# Mutating a minibinder against ureidoglycolate hydrolase

The target was ureidoglycolate hydrolase from Actinomycetes.

Target sequence: MSDVDTQIHTITPEPVTAEAFAPFGEVVSLDDTPKLPIDLYNGLNAIHGPVVLQVDERPEFILFRVGYRGGEIRYLERHHGMTQTFIPLNGDPFVSVVAPPDTPLVDGFPEFSAIRAFLVPGDVILNIHRGTWHEPPFPTRDGQKFFITSSPGVTGGLQSSVDANGEVHKLDVDKRNPVYRTGKRLRVAMP

Starting binder: MKTSEVMIVAAEVIEESKDPEMVANARSLLRALSKGEEFEIEKLTEEELIDALKKGRKLKRKR

Co-folded model of the target and the binder:
């Protein structure tokens, strides 16, 4: 009888900072995003940016209500045709799981030591680089809502049939399953 | 080529090539494009891209 305990790699979220997040994308907030020298209403207002979105195709937005699912990282996916912006709508914190676009692959999956998790305040936006490996946001409360940028290659790819292991390799979607690829389970220690 | 097409080729090289210099060149290009750096790639063909990655030739930046 084989010993079938699947080994689990656990990632502890760290507080998001612009410096720590830089390999994956930018942290967008009034604190981290540079102020523009634009004076509206005699200094009453502050304008920060610009935050640059790149999309090869016609840009889209989706609304995403995210059910609490614990911390299991069942997939990582990447999109090369766009940057992707994650805008929390409820003010609750969430966890972002990411790996750099150029991460070395082990058995066809991002090297686990390169995968990081960040605890993100609910008034902070993330804009990930083209090709950043990621999961959908992990909510800290069931049913958190997000406004997320997308593109036809991503929404179309994600509507296509998945393979037997839940992976997608169509259009602008490269979605990979760590258990299938490596035999190991991957999770984030949700706060 | 579109930026995404260049990135996909570079990502495939990173995963599949056994030439460490070609892989390093592809990683460098992928990293630059991921961060929003722009190159003159509209008339680039995949064959020309593969050759540039093999030989370590830099693509011309826009502006």

All structures and binding outcomes here were predicted by computer, and none was measured.

## Mutant 1

The binder received Ser4→Met and Met22→Leu. Ser4, in helix 1, had hydrogen bonded to target Asp56 and rested against target His80, while Met22, in helix 2, had no lasting target contact.

The pair was predicted to boost binding and became the parent sequence. Met4 lost the side-chain hydrogen bond but kept the backbone one, and lay against target His80, Gly81 and Asp172. Leu22 stayed off the interface. Elsewhere, binder Gly36 gained a backbone hydrogen bond to target Gln54, and binder Lys35 loosened from target His129. Methionine's longer reach plausibly helped, though neither mutation was tested alone.

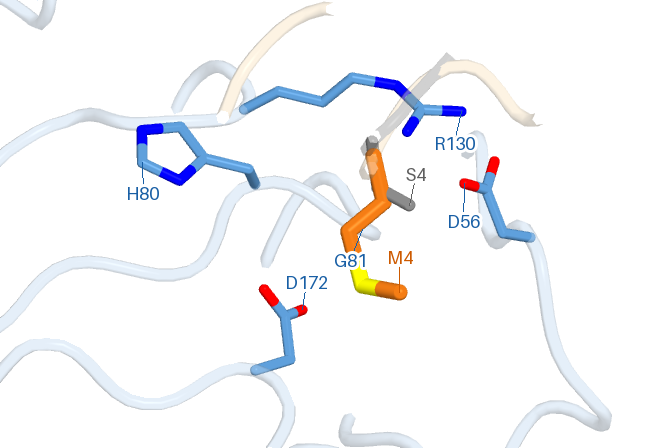
Ser4→Met, with the old side chain in gray, the new one in orange, and target residues including Asp56, His80 and Asp172 in blue. Throughout, dashed lines are the polar contacts of just the one model drawn; the text counts only contacts that most of the models share.

## Mutant 2

Met4→Arg came with Ser34→Phe and Glu38→His. Met4 had sat against target His80, Gly81 and Asp172, and Ser34, in helix 2, against target Pro101. The loop residue Glu38 had only grazed target Gln54.

The modelled interaction got much weaker, and the parent sequence stood. No reliable binding arrangement emerged, so contacts could not explain the loss.

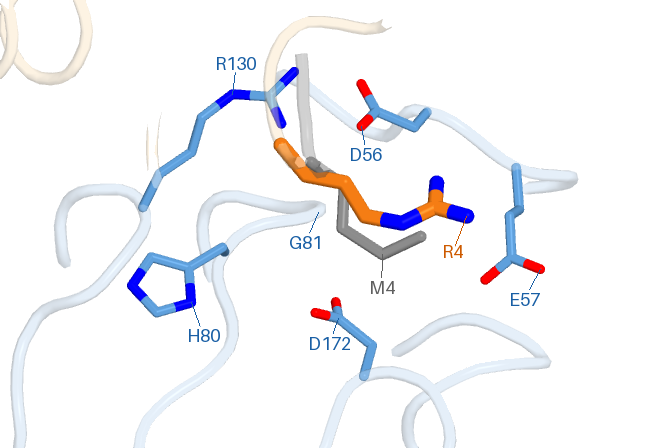
Met4→Arg beside target Asp56, Glu57, His80 and Asp172.

## Mutant 3

Lys35→Pro changed the end of helix 2, where lysine had brushed target His129.

Predicted binding diminished sharply, so lysine stayed. Pro35 made faint contact with target Gln54 and His129, and binder Ser34 gained a backbone hydrogen bond to target Arg130. These contacts did not explain the drop. Proline, which is rigid and lacks a backbone NH, may have strained the helix end.

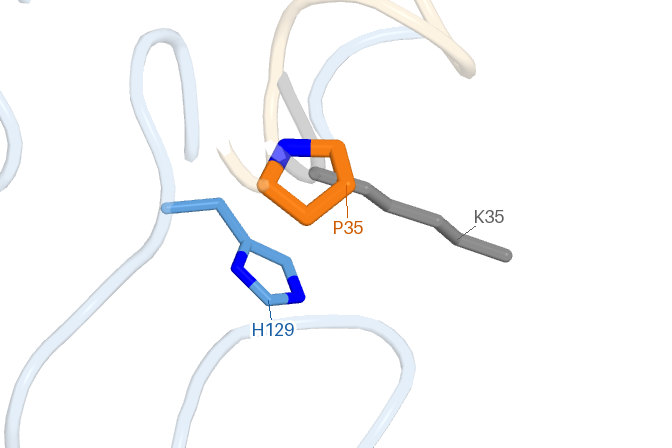
Lys35→Pro next to target His129.

## Mutant 4

Leu30→Tyr replaced a helix 2 residue that had leaned on target Asp102.

The modelled interaction got stronger, and Tyr30 joined the parent sequence. It hydrogen bonded to target Arg78 and His80 and nestled against His80, Pro101 and Asp102. Binder Arg31 also took over from Arg27 in packing against target Asp102. Tyrosine probably suited this partly polar patch because its ring covered more surface while its hydroxyl made bonds that leucine could not.

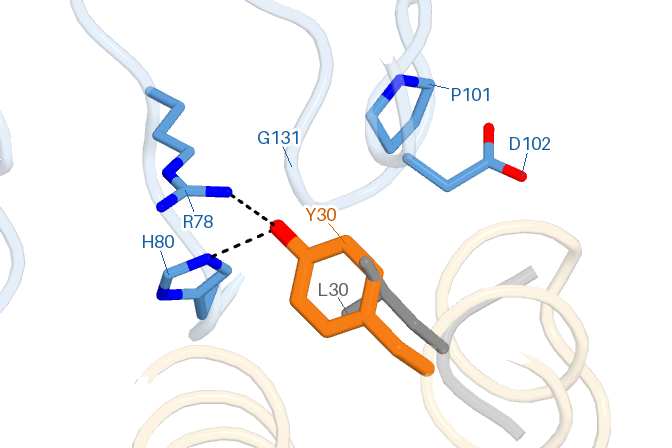
Leu30→Tyr among target Arg78, His80, Pro101 and Asp102.

## Mutant 5

This mutant combined Glu15→Tyr, Ser34→Tyr and Glu38→Ile. Glu15, in helix 1, had touched target Leu105 and formed a salt bridge with target Arg176. Ser34 had rested on target Pro101, and Glu38 had skimmed target Gln54.

The set was predicted to diminish binding greatly and was dropped. Tyr15 lay along target Thr103, Pro104 and Leu105, bonding to the Thr103 backbone. Tyr34 bonded to target Asp102 and also met Pro101, His129 and Arg130, while Ile38 remained peripheral. The added contacts may not have repaid the lost salt bridge or the cost of accommodating two bulky rings.

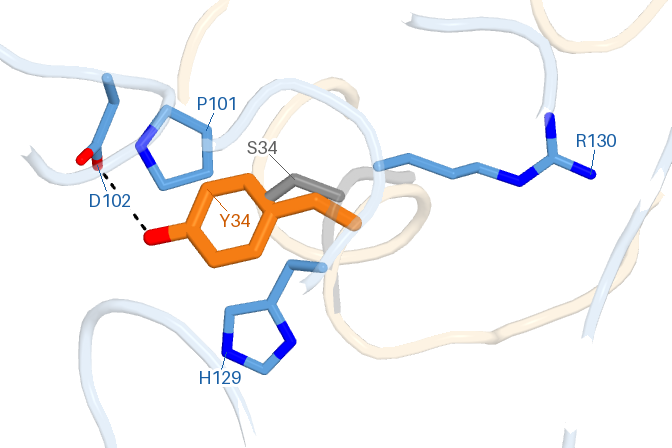
Ser34→Tyr with target Pro101, Asp102, His129 and Arg130.

## Mutant 6

Arg31→Lys altered a helix 2 residue that had packed against target Asp102 and formed a salt bridge with it.

Predicted binding was essentially unchanged, and Arg31 stayed. Lys31 kept the packing without the bridge, suggesting that the bridge mattered little. Binder Glu15 meanwhile paired with target Arg78 but approached the like-charged target Asp174.

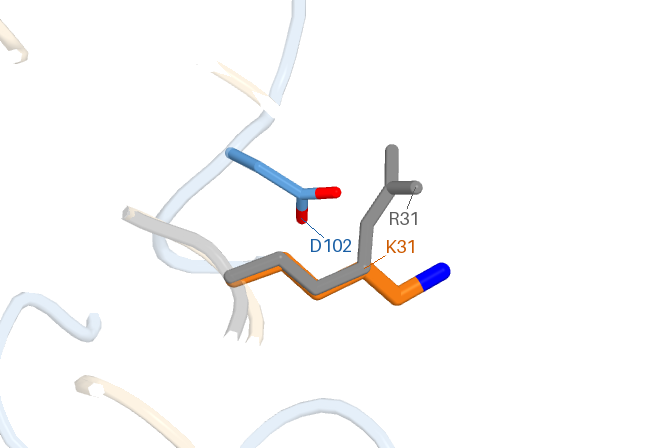
Arg31→Lys beside target Asp102.

## Mutant 7

The mutations were Lys2→Arg, Tyr30→Leu and Ser34→Ala. Lys2, in the opening loop, had touched target Asp56, Tyr30 had bonded to target Arg78 and His80, and Ser34 had met target Pro101.

The modelled interaction weakened, and none was kept. Arg2 only grazed target Asp56 and Glu57, while Leu30 and Ala34 both still touched target Pro101. Losing tyrosine's hydrogen bonds was the likeliest cause, given mutant 4.

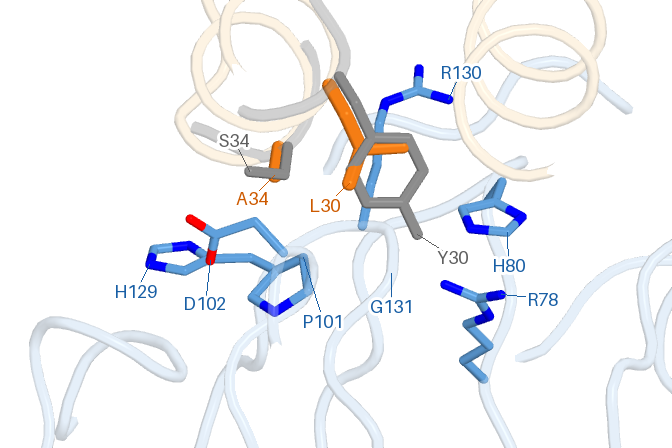
Tyr30→Leu and Ser34→Ala near target Arg78, His80, Pro101 and Asp102.

## Mutant 8

Glu15→Asp, Ser34→Phe and Glu38→Gln were made together. On the target, Glu15 had engaged Leu105 and Arg176, Ser34 had touched Pro101, and Glu38 had brushed Gln54.

Binding was predicted to diminish steeply, leaving the parent sequence in place. Asp15 formed salt bridges with target Arg78 and Arg176, Phe34 spread across target Pro101, Asp102, His129 and Arg130, and Gln38 stayed marginal. Binder Gly36 lost its bond to target Gln54. Since charge pairing survived this time, bulk at position 34 became a stronger suspect, although it was not isolated.

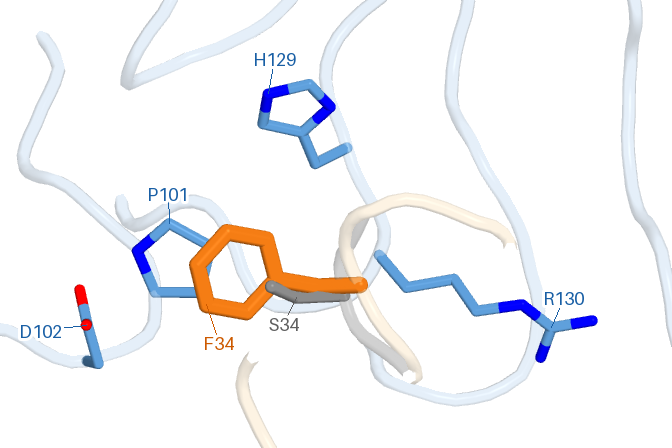
Ser34→Phe facing target Pro101, Asp102, His129 and Arg130.

## Mutant 9

Met4→His accompanied Tyr30→Asn. Both old side chains had touched target His80, with Met4 also reaching target Asp172 and Tyr30 target Arg78.

The modelled interaction became far weaker, and both were discarded. His4 added a hydrogen bond to target Asp56 but no longer reached Asp172, and Asn30 held no consistent target contact. Asparagine was probably too short to replace tyrosine, though histidine may have contributed.

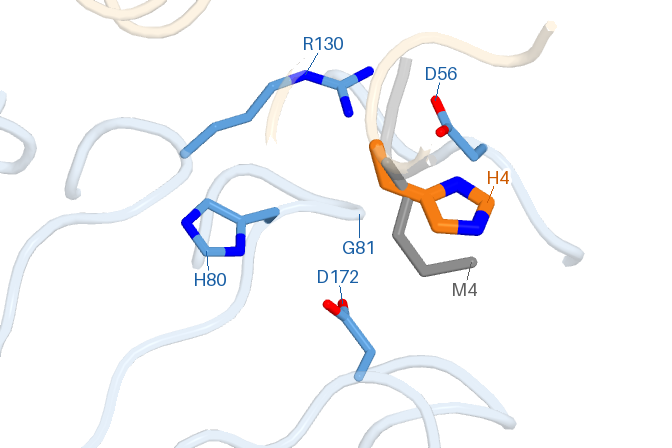
Met4→His near target Asp56, His80, Gly81 and Asp172.

## Mutant 10

Arg31→Leu replaced the binder's salt-bridge partner for target Asp102.

Predicted binding held about level, and the parent sequence was retained. Leu31 still leaned on target Asp102, although binder Tyr30 no longer did. As with lysine, the salt bridge appeared dispensable.

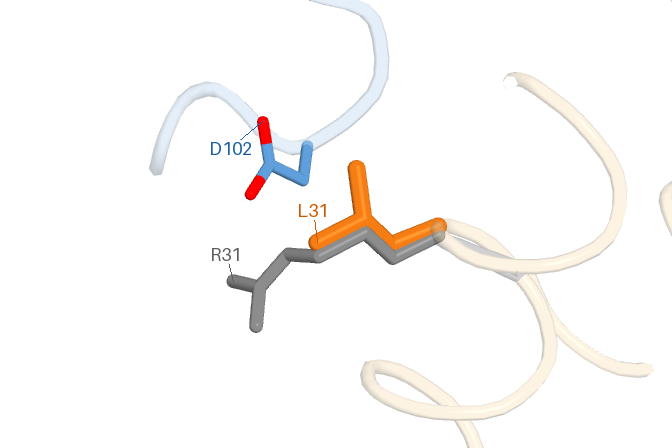
Arg31→Leu alongside target Asp102.

## Mutant 11

Lys35→Arg changed a residue that had no persistent target contact in the parent sequence.

The modelled interaction stayed much the same, so this mutant was not adopted. Arg35 lay against target His129 and hydrogen bonded to it, and binder Glu15 again sat near target Arg78 and Asp174. The new hydrogen bond may have been worth little more than the bonds to water it replaced.

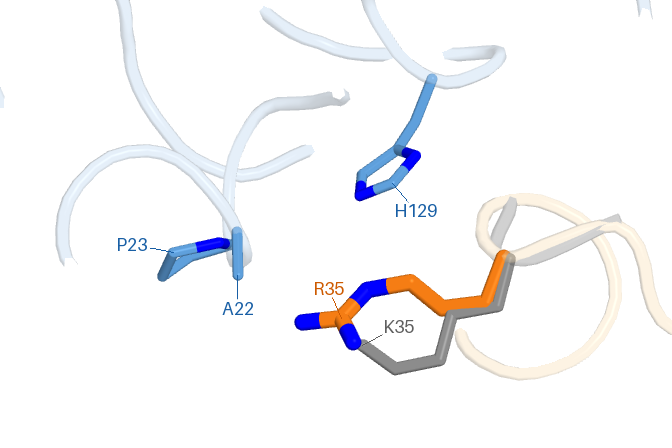
Lys35→Arg with target Ala22, Pro23 and His129.

## Mutant 12

Here Lys35→Arg came with Ile8→Ala and Lys43→Asp. Ile8, in helix 1, had pressed against target His80, while neither Lys35 nor the loop residue Lys43 had steadily touched the target.

This combination was predicted to boost binding, and all three mutations entered the parent sequence. Arg35 again bonded to target His129, Ala8 scarcely reached target His80, and Asp43 stayed off the interface. Binder Met4 gained packing against target Asp56 and Glu57. Arg35 alone had been neutral, so the gain apparently needed at least one other mutation. Alanine may have let helix 1 settle closer, or Asp43 may have acted through overall charge.

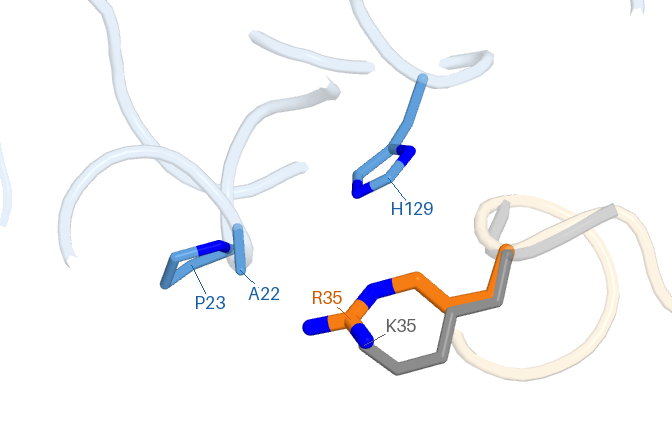
Lys35→Arg near target His129, Ala22 and Pro23.

## Mutant 13

Glu15→Val, Leu33→Ile and Ser34→Thr were combined. Glu15 had formed salt bridges with target Arg78 and Arg176. In helix 2, Leu33 had skimmed target Arg130 and Ser34 had touched target Pro101.

Predicted binding diminished severely, and the set was dropped. Without a dependable docked structure, new contacts could not be read. Valine could not form salt bridges, and three beta-branched residues may also have destabilized the helices.

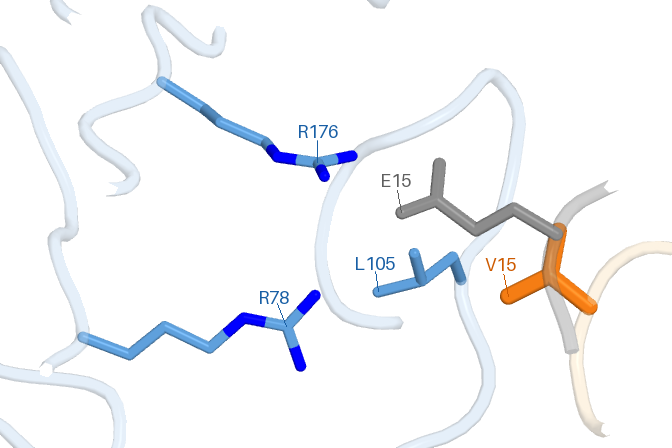
Glu15→Val with target Arg78, Leu105 and Arg176.

## Mutant 14

This mutant carried Met4→Lys, Met7→Trp and Gly36→Thr. Met4 had contacted target Asp56, Glu57, His80, Gly81 and Asp172, and its helix neighbor Met7 had touched target His80 and Arg130. The loop backbone at Gly36 had bonded to target Gln54.

The modelled interaction got much weaker, and nothing was carried forward. The binder could not be placed with confidence. Charge at position 4, crowding at 7 and lost flexibility at 36 were all possible causes.

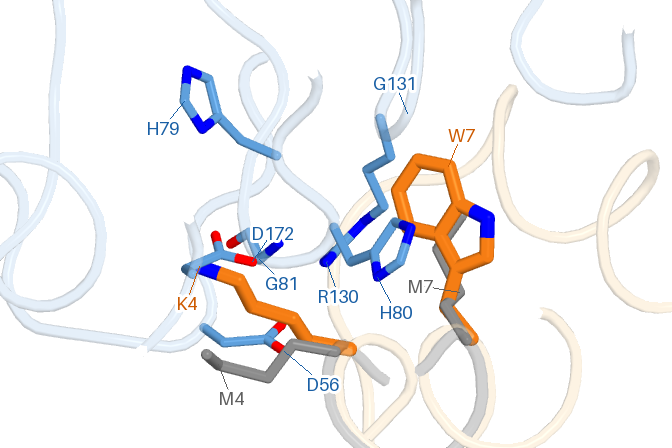
Met4→Lys and Met7→Trp, laid onto the parent sequence's pose, near target Asp56, His80, Arg130 and Asp172.

## Mutant 15

Lys2→Arg, Arg27→Ala and Tyr30→Leu were introduced together. Lys2 had rested on target Asp56, Arg27 in helix 2 had bonded to the backbone of target Asp102, and Tyr30 had bonded to target Arg78 and His80.

They were predicted to diminish binding and were not kept. Arg2 and Ala27 made only glancing contacts, Leu30 touched just target Asp102, and binder Met4 lost target Glu57. Removing tyrosine again seemed the likeliest cause, though both reversions also carried Arg2.

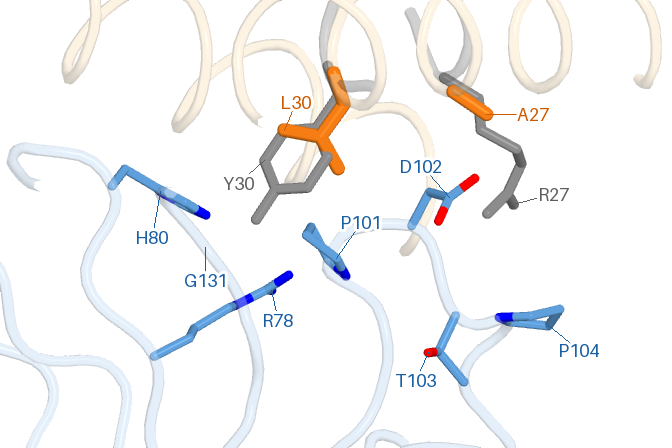
Tyr30→Leu and Arg27→Ala with target Arg78, His80, Asp102 and Pro104.

## What the predictions favor

Mutant 12 was the best design, with far stronger predicted binding than the start. It carried Ser4→Met, Ile8→Ala, Met22→Leu, Leu30→Tyr, Lys35→Arg and Lys43→Asp.

Final binder: MKTMEVMAVAAEVIEESKDPELVANARSLYRALSRGEEFEIEDLTEEELIDALKKGRKLKRKR

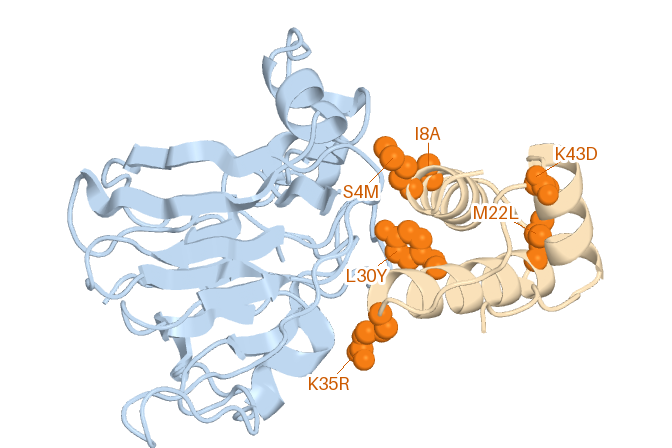
The final complex, with the target pale blue, the binder pale orange, and side chains that differ from the start as orange spheres.

The predictions most clearly favor tyrosine at binder position 30, where it can both pack and hydrogen bond to target Arg78 and His80. Evidence from combined mutations also supports a flexible, nonpolar Met4 and Met7 around target His80, Glu15 facing target Arg78 and Arg176, and a small Ser34 against target Pro101, with Gly36 bonding to target Gln54.

Binder position 31 tolerates lysine or leucine, and position 35 accepts lysine or arginine. The predictions argue against proline at 35 and smaller residues at 30 and, less certainly, against aromatic rings at 34 and positive charge at 4.